# Substitutions in a minibinder against a bacterial tetratricopeptide repeat protein

The target is a bacterial tetratricopeptide repeat protein, or possibly one domain of it. Its site is mostly helical and mixes nonpolar and charged side chains.

Target sequence: MALSLGADLEERFLAIAKRGRTAWLTGDIAEAEHHFLEGWGMIPEPKSAYDYGQMSSYGIAVFYRDTAQFEKAKEWAAMARNTYGEGEASTEYMDELAATIEFESGNLDAAFALFEPQYRKYGRRVFEGHKKEFIDFIKSRKKTG

Starting binder, 73 residues: GFVEDAFAFIRDFMLRPNNFLLEPPDFDAFIAAIRESDDPDLDDEIREELVEGFKSLKKMHKVLSLFSAPEIQ

Structure prediction before any mutation:
């Protein structure tokens, strides 16, 4: 089980991350990035020992994906694989993240290759929480494949 | 039973946390139910493990929501 931050450090992390989200909502992507990376820097080393290291690396990858910074999104998805470590569930969760990054960047073959095994294993439940365009894409490729 | 269902929910959340970002479960209600349950399979050690599990899910949901794009209606 990953370590928790102490209450004081946790409060400071959440305040910084909230400033990052506020900047994002107002359209200041560079400021949002600065705050999210500042929060990452507050987490003790090794980052992989901490639940906030896992969650922050994943969240930063999502931020870069959703702001169309796909090279950085891939870098932080790799960081998230490191912080989440090895294991079937961790690997599947990271493959799913990677698939969404590939999809948004237009690398459709890679996206399908990463996601299709989970659809095969878990069925239609795997689509819950994903945007409609991604779901339609996977279903379209499965139909022709 | 109740204990198996609670662990299954934790596993489902950990596998697919994105499923819960827009409509999160009532984590505090789950924790209260675990604390109040008299299920014979729920000893003190398992009860504590489940409570801490749901607290961790609540934390994960809070943190990941801060990295979400703004919703558009």
């Amino acid at each position: 089980m990953a370590l928790s931050l102490g209450a004081d450090l946790e409060e400071r992390f959440l305040a910084i991350a909230k400033r990052g989200r506020t900047a994002w909502l107002t359209g200041d992507i560079a400021e949002a990035e600065h705050h999210f990376l500042e929060g990452w820097g507050m987490i003790p080393e090794p980052k992989s020992a901490y639940d906030y290291g896992q969650m922050s690396s994943y969240g930063i990858a999502v931020f870069y994906r959703d702001t169309a910074q796909f090279e950085k999104a891939k870098e932080w998805a790799a960081m998230a694989r490191n912080t989440y470590g090895e294991g079937e569930a961790s690997t599947e969760y990271m493959d799913e993240l990677a698939a969404t990054i590939e999809f948004e960047s237009g690398n459709l073959d890679a996206a399908f290759a990463l996601f299709e095994p989970q659809y095969r294993k878990y069925g239609r439940r795997v689509f819950e929480g994903h945007k409609k365009e991604f779901i339609d894409f996977i279903k379209s490729r499965k139909k022709t494949g | 039973g109740f204990v198996e269902d609670a662990f299954a929910f934790i596993r489902d959340f950990m596998l697919r946390p994105n499923n819960f970002l827009l409509e999160p479960p009532d984590f505090d209600a789950f924790i209260a139910a675990i604390r109040e349950s008299d299920d014979p399979d729920l000893d003190d050690e398992i009860r504590e493990e489940l409570v801490e599990g749901f607290k961790s899910l609540k934390k994960m949901h809070k943190v990941l929501s801060l990295f979400s794009a703004p919703e558009i209606q």

All structures here are models, and every binding outcome is a prediction from a modeled interface, not a measurement. Each round alters the current lead, the best design so far. Substituted residues are always the binder's, and the residues they contact are the target's.

Round 1. Asn19→Ala, in helix 2, replaces an amide that packs against Glu128 and hydrogen-bonds to it and to the Gly129 backbone. The substitution seems to help predicted binding and is carried forward. Alanine keeps only the packing, while binder Phe67 gains contact with Phe13 and Ser56. The lost bonds may be worth little, since water competes for exposed polar groups.

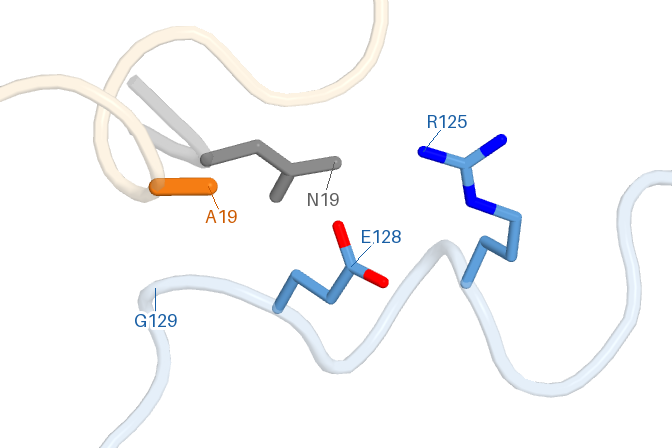
Asn19→Ala beside target Arg125, Glu128 and Gly129, with the old side chain gray, the new one orange and target residues blue. Dashes in these pictures mark polar contacts in a single prediction; only those that persist from model to model count as bonds in the text.

Round 2. Pro17→Tyr in helix 2, Leu64→Phe and Ser65→Arg in helix 4, and Phe67→Leu in the following loop are made together. Pro17 touches Tyr93, Leu64 touches Tyr58, the Ser65 backbone bonds to Arg21, and Phe67 sits among Phe13, Phe36, Ser56, Gly59 and Ile60. Relative to the current lead, predicted binding deteriorates sharply, and the set is dropped. The model cannot place the binder reliably, and no single substitution can be blamed.

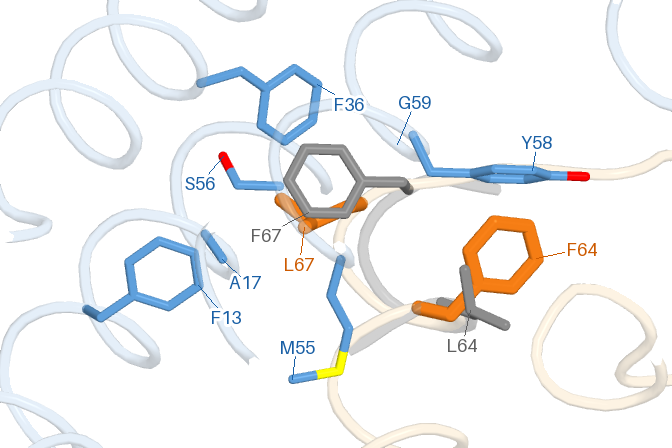
Phe67→Leu and Leu64→Phe with target Phe13, Phe36, Tyr58 and Gly59.

Round 3. Arg16→Ala, Met60→Phe, Phe67→Ser and Ser68→Thr are combined. Arg16, in the loop after helix 1, lies against the like-charged Arg125 and pairs with Glu128. Met60, in helix 4, touches Met55 and Tyr93, Phe67 occupies its pocket, and the Ser68 backbone bonds to Arg21. In terms of predicted binding, this is a large step backward, and it is discarded. The binder's position becomes uncertain, possibly because serine leaves the pocket empty.

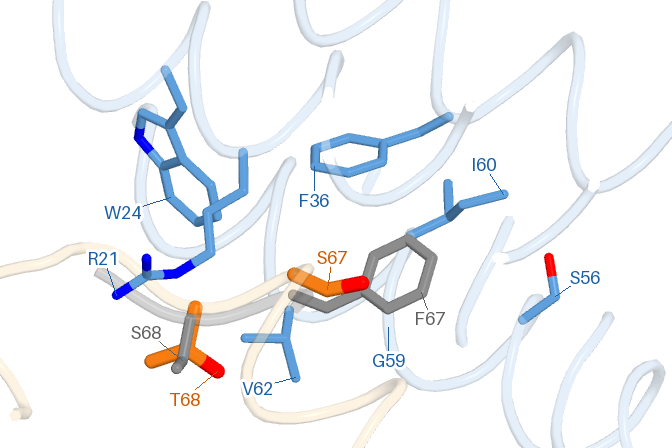
Phe67→Ser and Ser68→Thr with target Arg21, Trp24, Phe36 and Ile60.

Round 4. Phe67→Ser alone removes the ring that contacts Phe13, Phe36, Ser56, Gly59 and Ile60. The predicted binding verdict is strongly unfavorable, so phenylalanine stays. No dependable binding mode emerges. A small polar side chain probably cannot fill this hydrophobic pocket, which would suffice to explain round 3.

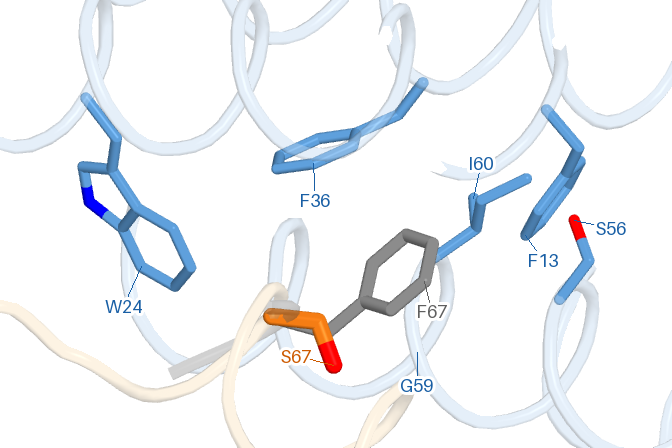
Phe67→Ser with target Phe13, Phe36, Ser56, Gly59 and Ile60.

Round 5. Ser65→Val alters a residue at the end of helix 4 whose backbone bonds to Arg21. It seems to help predicted binding and joins the lead. That bond persists, binder Ser68 adds another to Arg21, and binder Ala69 reaches target Asp66, although Phe67 loses touch with Phe13 and Ser56. Valine makes no new contact itself, so it may act by positioning the following loop.

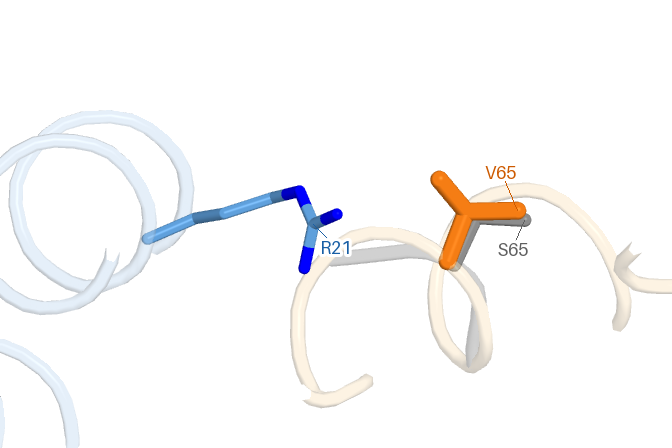
Ser65→Val beside target Arg21.

Round 6. Phe67→Met replaces the ring, now against Phe36, Gly59 and Ile60, with a flexible nonpolar chain. Predicted binding is essentially unchanged, and the lead keeps phenylalanine. Methionine reaches the same residues, though the added bond from Ser68 disappears. The pocket apparently needs hydrophobic bulk more than aromaticity.

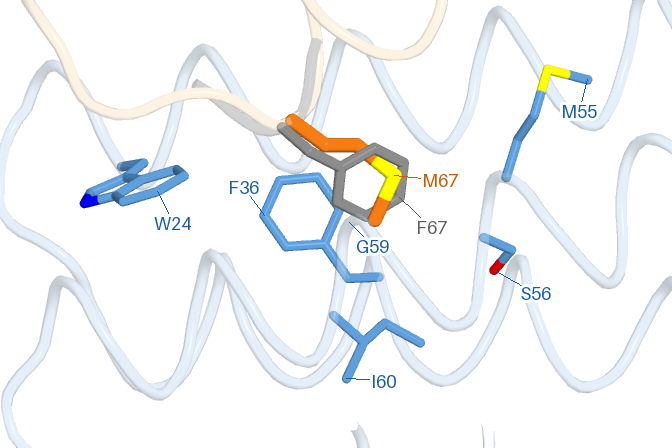
Phe67→Met with target Phe36, Gly59 and Ile60.

Round 7. Leu64→Phe enlarges a helix 4 side chain resting on Tyr58. For predicted binding, this is a step backward, and it is not kept. The ring touches both Tyr58 and Met55, but binder Arg16 loses a bond to the Arg125 backbone and Met60 leaves Tyr93. The added bulk may nudge the binder out of position.

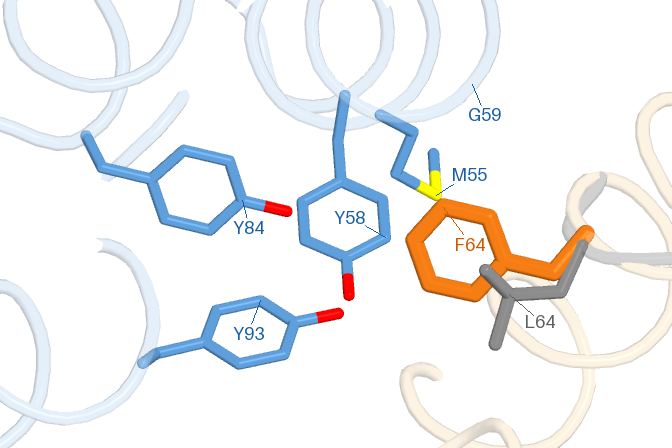
Leu64→Phe with target Met55, Tyr58 and Tyr93.

Round 8. Lys59→Phe, in helix 4, replaces a residue that forms a salt bridge with Asp51, hydrogen-bonds to Ser4 and lies along Tyr52 and Met55. The predicted verdict is unfavorable, and lysine stays. Phenylalanine contacts Leu14 and Tyr52 but loses the polar bonds, and binder Arg16, Met60 and Val63 also shed contacts. Lysine probably fits because its stem packs while its charged tip meets the acid.

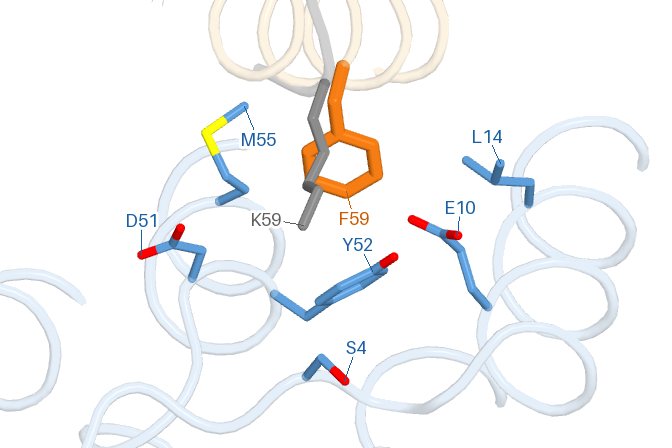
Lys59→Phe with target Ser4, Leu14, Asp51, Tyr52 and Met55.

Round 9. Arg16→Met removes the charge from a loop residue that packs on Arg125 and Val126 and bonds to the Arg125 backbone. It seems not to matter for predicted binding and is not adopted. Methionine lies against Arg125 and Glu128. Losing the bond may be offset by relief of repulsion between the arginines.

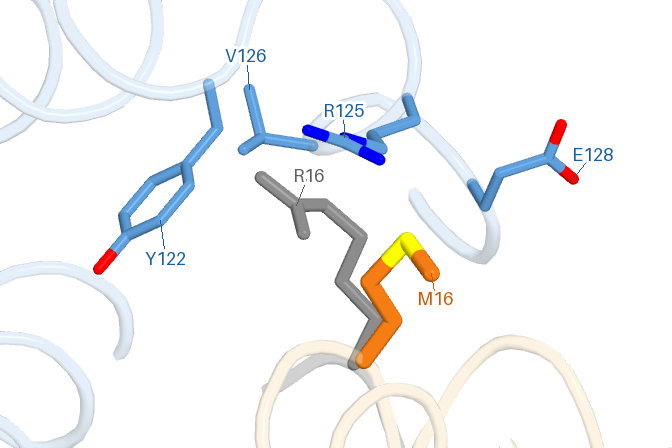
Arg16→Met with target Arg125, Val126 and Glu128.

Round 10. Arg16→Thr, Ala19→Ser, Val63→Pro and Leu66→Val are combined. Arg16 contacts Arg125 and Val126, and Ala19 touches Glu128. In helix 4, Val63 rests on Tyr52 and Met55, and Leu66 on Ala17 and Lys18. Predicted binding deteriorates greatly, and the lead stands. The model settles on no clear complex. Proline disrupting helix 4 is a plausible cause, but it is not tested alone.

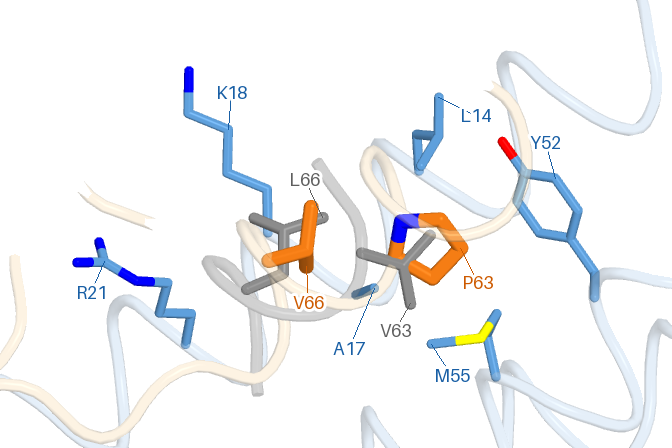
Leu66→Val and Val63→Pro with target Ala17, Lys18, Tyr52 and Met55.

Round 11. Met60→Val, Val63→Met, Leu64→Met and Ser68→Trp alter helix 4 and its loop. Met60 touches Met55 and Tyr93, Val63 touches Tyr52 and Met55, Leu64 touches Tyr58, and Ser68 bonds to Arg21. In predicted binding, the set falls behind the current lead and is dropped. Met63 adds Phe13, but Val60 loses Tyr93, Met64 has no stable partner, and Trp68 keeps only the backbone bond. These losses may together outweigh the gain.

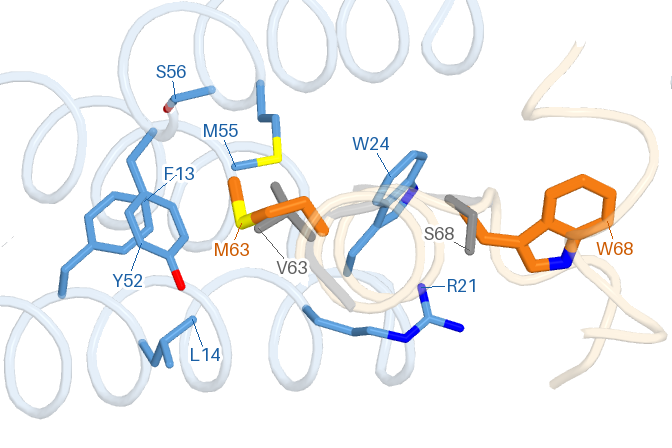
Val63→Met and Ser68→Trp with target Phe13, Arg21, Tyr52 and Met55.

Round 12. Leu66→Phe enlarges the helix 4 residue lying on Ala17 and Lys18. The predicted verdict is unfavorable, so leucine remains. The ring also reaches Arg21, and binder Lys59 pairs with Glu10, but the links from Arg16 to the Arg125 backbone and from Met60 to Tyr93 vanish. As in round 7, extra bulk may shift the binder.

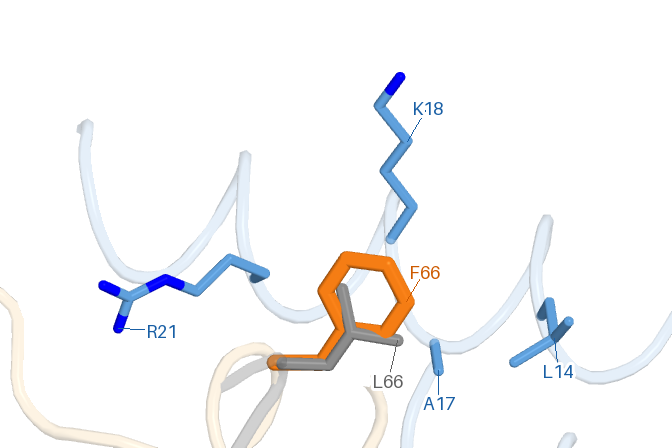
Leu66→Phe with target Ala17, Lys18 and Arg21.

Round 13. Leu15→Arg in helix 1 and Ala69→Lys in the C-terminal loop are paired. Leu15 touches Tyr122, and Ala69 touches Trp24 and Asp66. The pair seems to help predicted binding and is carried forward. Arg15 forms salt bridges with Glu92 and Glu96, Lys69 lies on Trp24 and Leu25, and Phe67 regains Ser56, while Ser68 loses its extra bond. Matching the acidic patch is a likely benefit, though neither substitution is isolated.

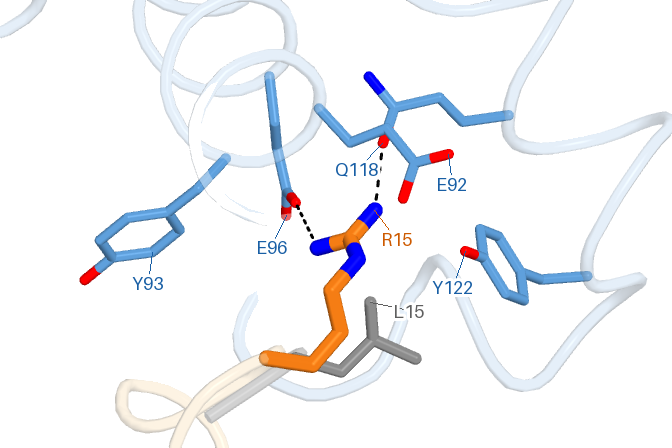
Leu15→Arg with target Glu92, Glu96, Gln118 and Tyr122.

Round 14. Phe67→Asp places an acid where the ring meets Phe13, Phe36, Ser56, Gly59 and Ile60. Relative to the current lead, predicted binding deteriorates severely, and phenylalanine is retained. The model gives no trustworthy placement. Aspartate probably underfills the pocket, as serine does, and burying its charge would cost more still.

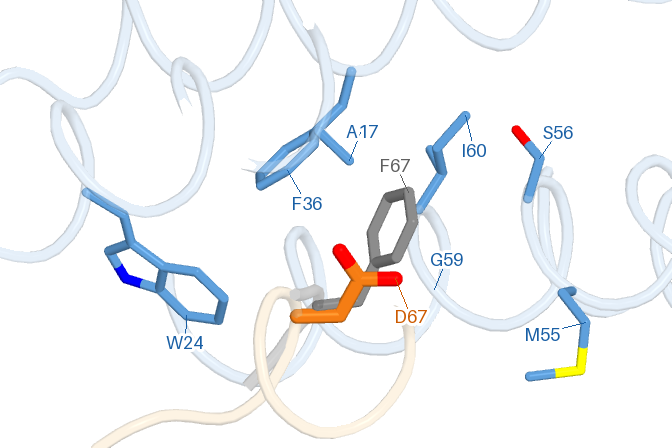
Phe67→Asp with target Phe36, Ser56, Gly59 and Ile60.

Round 15. Arg16→Phe, Phe20→Tyr, Met60→Gln and Pro70→Val are combined. Arg16 contacts Arg125 and Val126, Phe20 in helix 2 has no lasting partner, Met60 touches Met55, and Pro70 in the C-terminal loop grazes Arg21 and Leu25. In terms of predicted binding, this is an improvement, and it becomes the lead. Phe16 packs against Tyr122, Arg125 and Val126, Tyr20 hydrogen-bonds to Arg125, Gln60 stays on Met55, and the Val70 backbone bonds to Arg21. Binder Arg15 also settles against Ala89 and Glu92. A closer fit around Arg125 may contribute, but the credit belongs to the set.

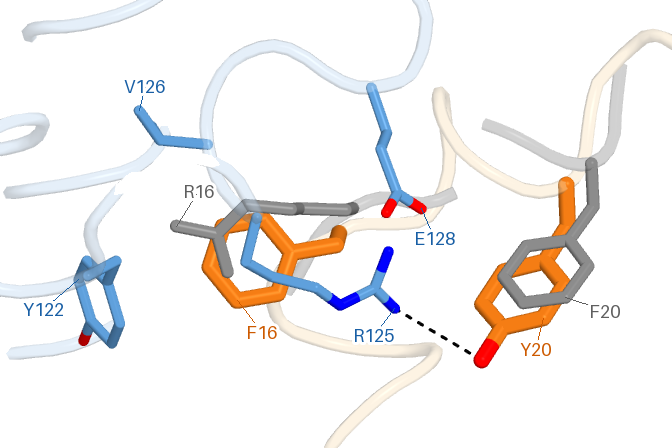
Arg16→Phe and Phe20→Tyr with target Tyr122, Arg125 and Val126.

Round 16. Leu64→Thr puts a smaller, polar residue where leucine meets Tyr58. The predicted verdict is neutral, and the lead is unchanged. Threonine makes no persistent contact, and binder Asn18 loses its hydrogen bond to Tyr58. These contacts appear to add little, so position 64 tolerates this shrinkage better than the enlargement in round 7.

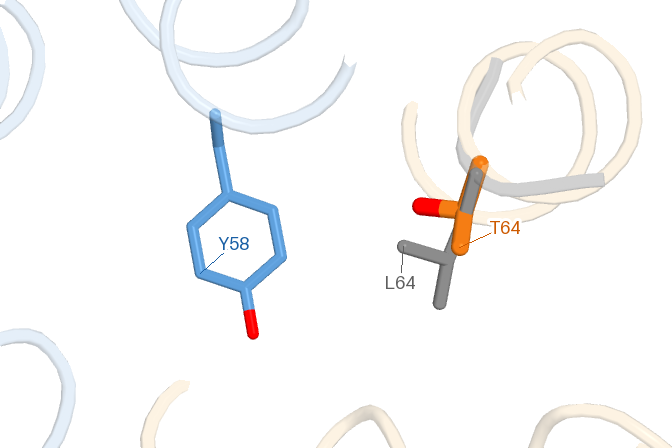
Leu64→Thr beside target Tyr58.

Round 17. Asp12→Trp, Arg15→Ile, Ser68→Lys and Val70→Asp are combined. In helix 1, Asp12 pairs with Arg125, while Arg15 pairs with Glu92 and Glu96, bonds to Gln118 and touches Ala89. The Ser68 and Val70 backbones bond to Arg21. The set seems to hurt predicted binding badly and is discarded. Trp12 packs on Tyr122, Arg125 and Val126, and Ile15 on Ala89 and Tyr93. Lys68 keeps the backbone bond, but Asp70 only brushes Arg21, and binder Phe16 and Tyr20 lose Arg125. The new packing probably cannot repay the lost salt bridges and hydrogen bonds.

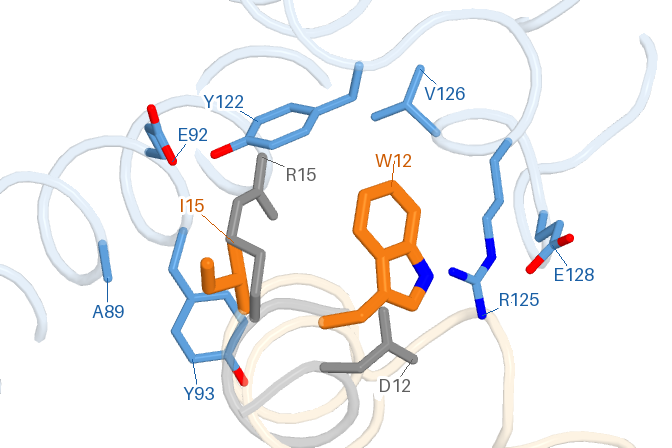
Arg15→Ile and Asp12→Trp with target Ala89, Glu92, Tyr93, Tyr122 and Arg125.

Round 18. Glu23→Lys, Lys62→Leu, Val65→Ser and Phe67→Tyr are combined. Glu23, in a loop, has no regular partner, Lys62 in helix 4 touches Leu14, the Val65 backbone bonds to Arg21, and Phe67 fills its pocket. Predicted binding deteriorates, and the lead stands. Positions 23, 62 and 65 show no change in contacts, but Tyr67 loses Phe13 and Ser56, and Arg15 leaves Ala89. A hydroxyl in the pocket or the reversal of round 5 could be responsible.

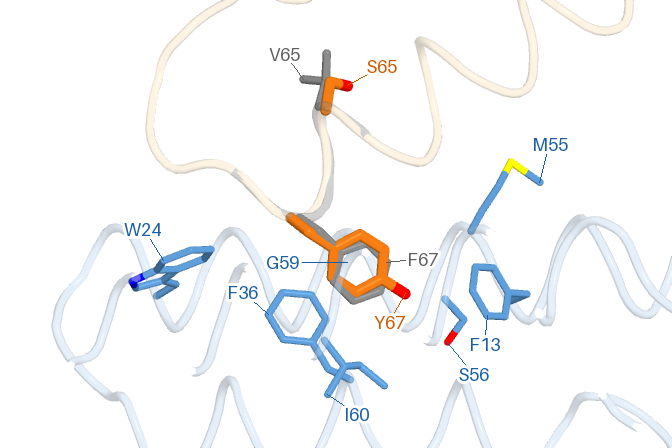
Phe67→Tyr and Val65→Ser with target Phe13, Phe36, Ser56 and Ile60.

The best design is that of round 15, carrying Leu15→Arg, Arg16→Phe, Asn19→Ala, Phe20→Tyr, Met60→Gln, Ser65→Val, Ala69→Lys and Pro70→Val. It is predicted to bind far better than the start, with a confidently modeled interface.

Final sequence: GFVEDAFAFIRDFMRFPNAYLLEPPDFDAFIAAIRESDDPDLDDEIREELVEGFKSLKKQHKVLVLFSKVEIQ

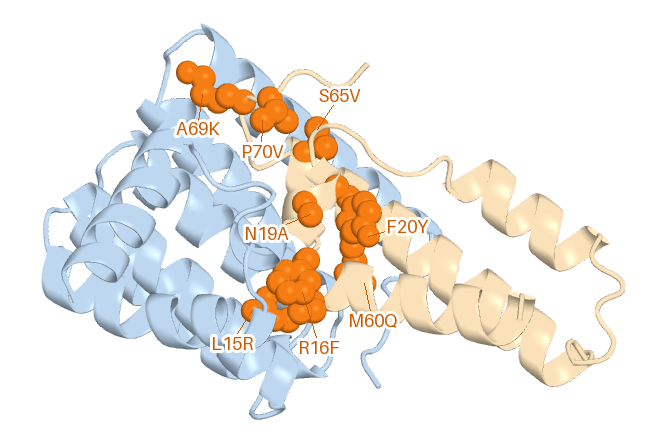
The final complex, with the target pale blue, the binder pale orange and side chains that differ from the start as orange spheres.

The predictions favor, most clearly, a large hydrophobic residue at binder position 67, phenylalanine or methionine, in the pocket at target Phe36, Gly59 and Ile60. Along helix 4 they favor Lys59 facing target Asp51, moderate side chains at 64 and 66, and valine at 65, with backbone groups of the following loop bonding to target Arg21. At the other end, they prefer alanine to asparagine at 19. With support only from combined substitutions, they also favor Arg15 against target Glu92 and Glu96, Asp12, Phe16 and Tyr20 around target Arg125, and Lys69 on target Trp24 and Leu25. They disfavor small polar or acidic residues at 67, phenylalanine at 59, 64 or 66, trading salt bridges for nonpolar packing and, tentatively, proline within helix 4.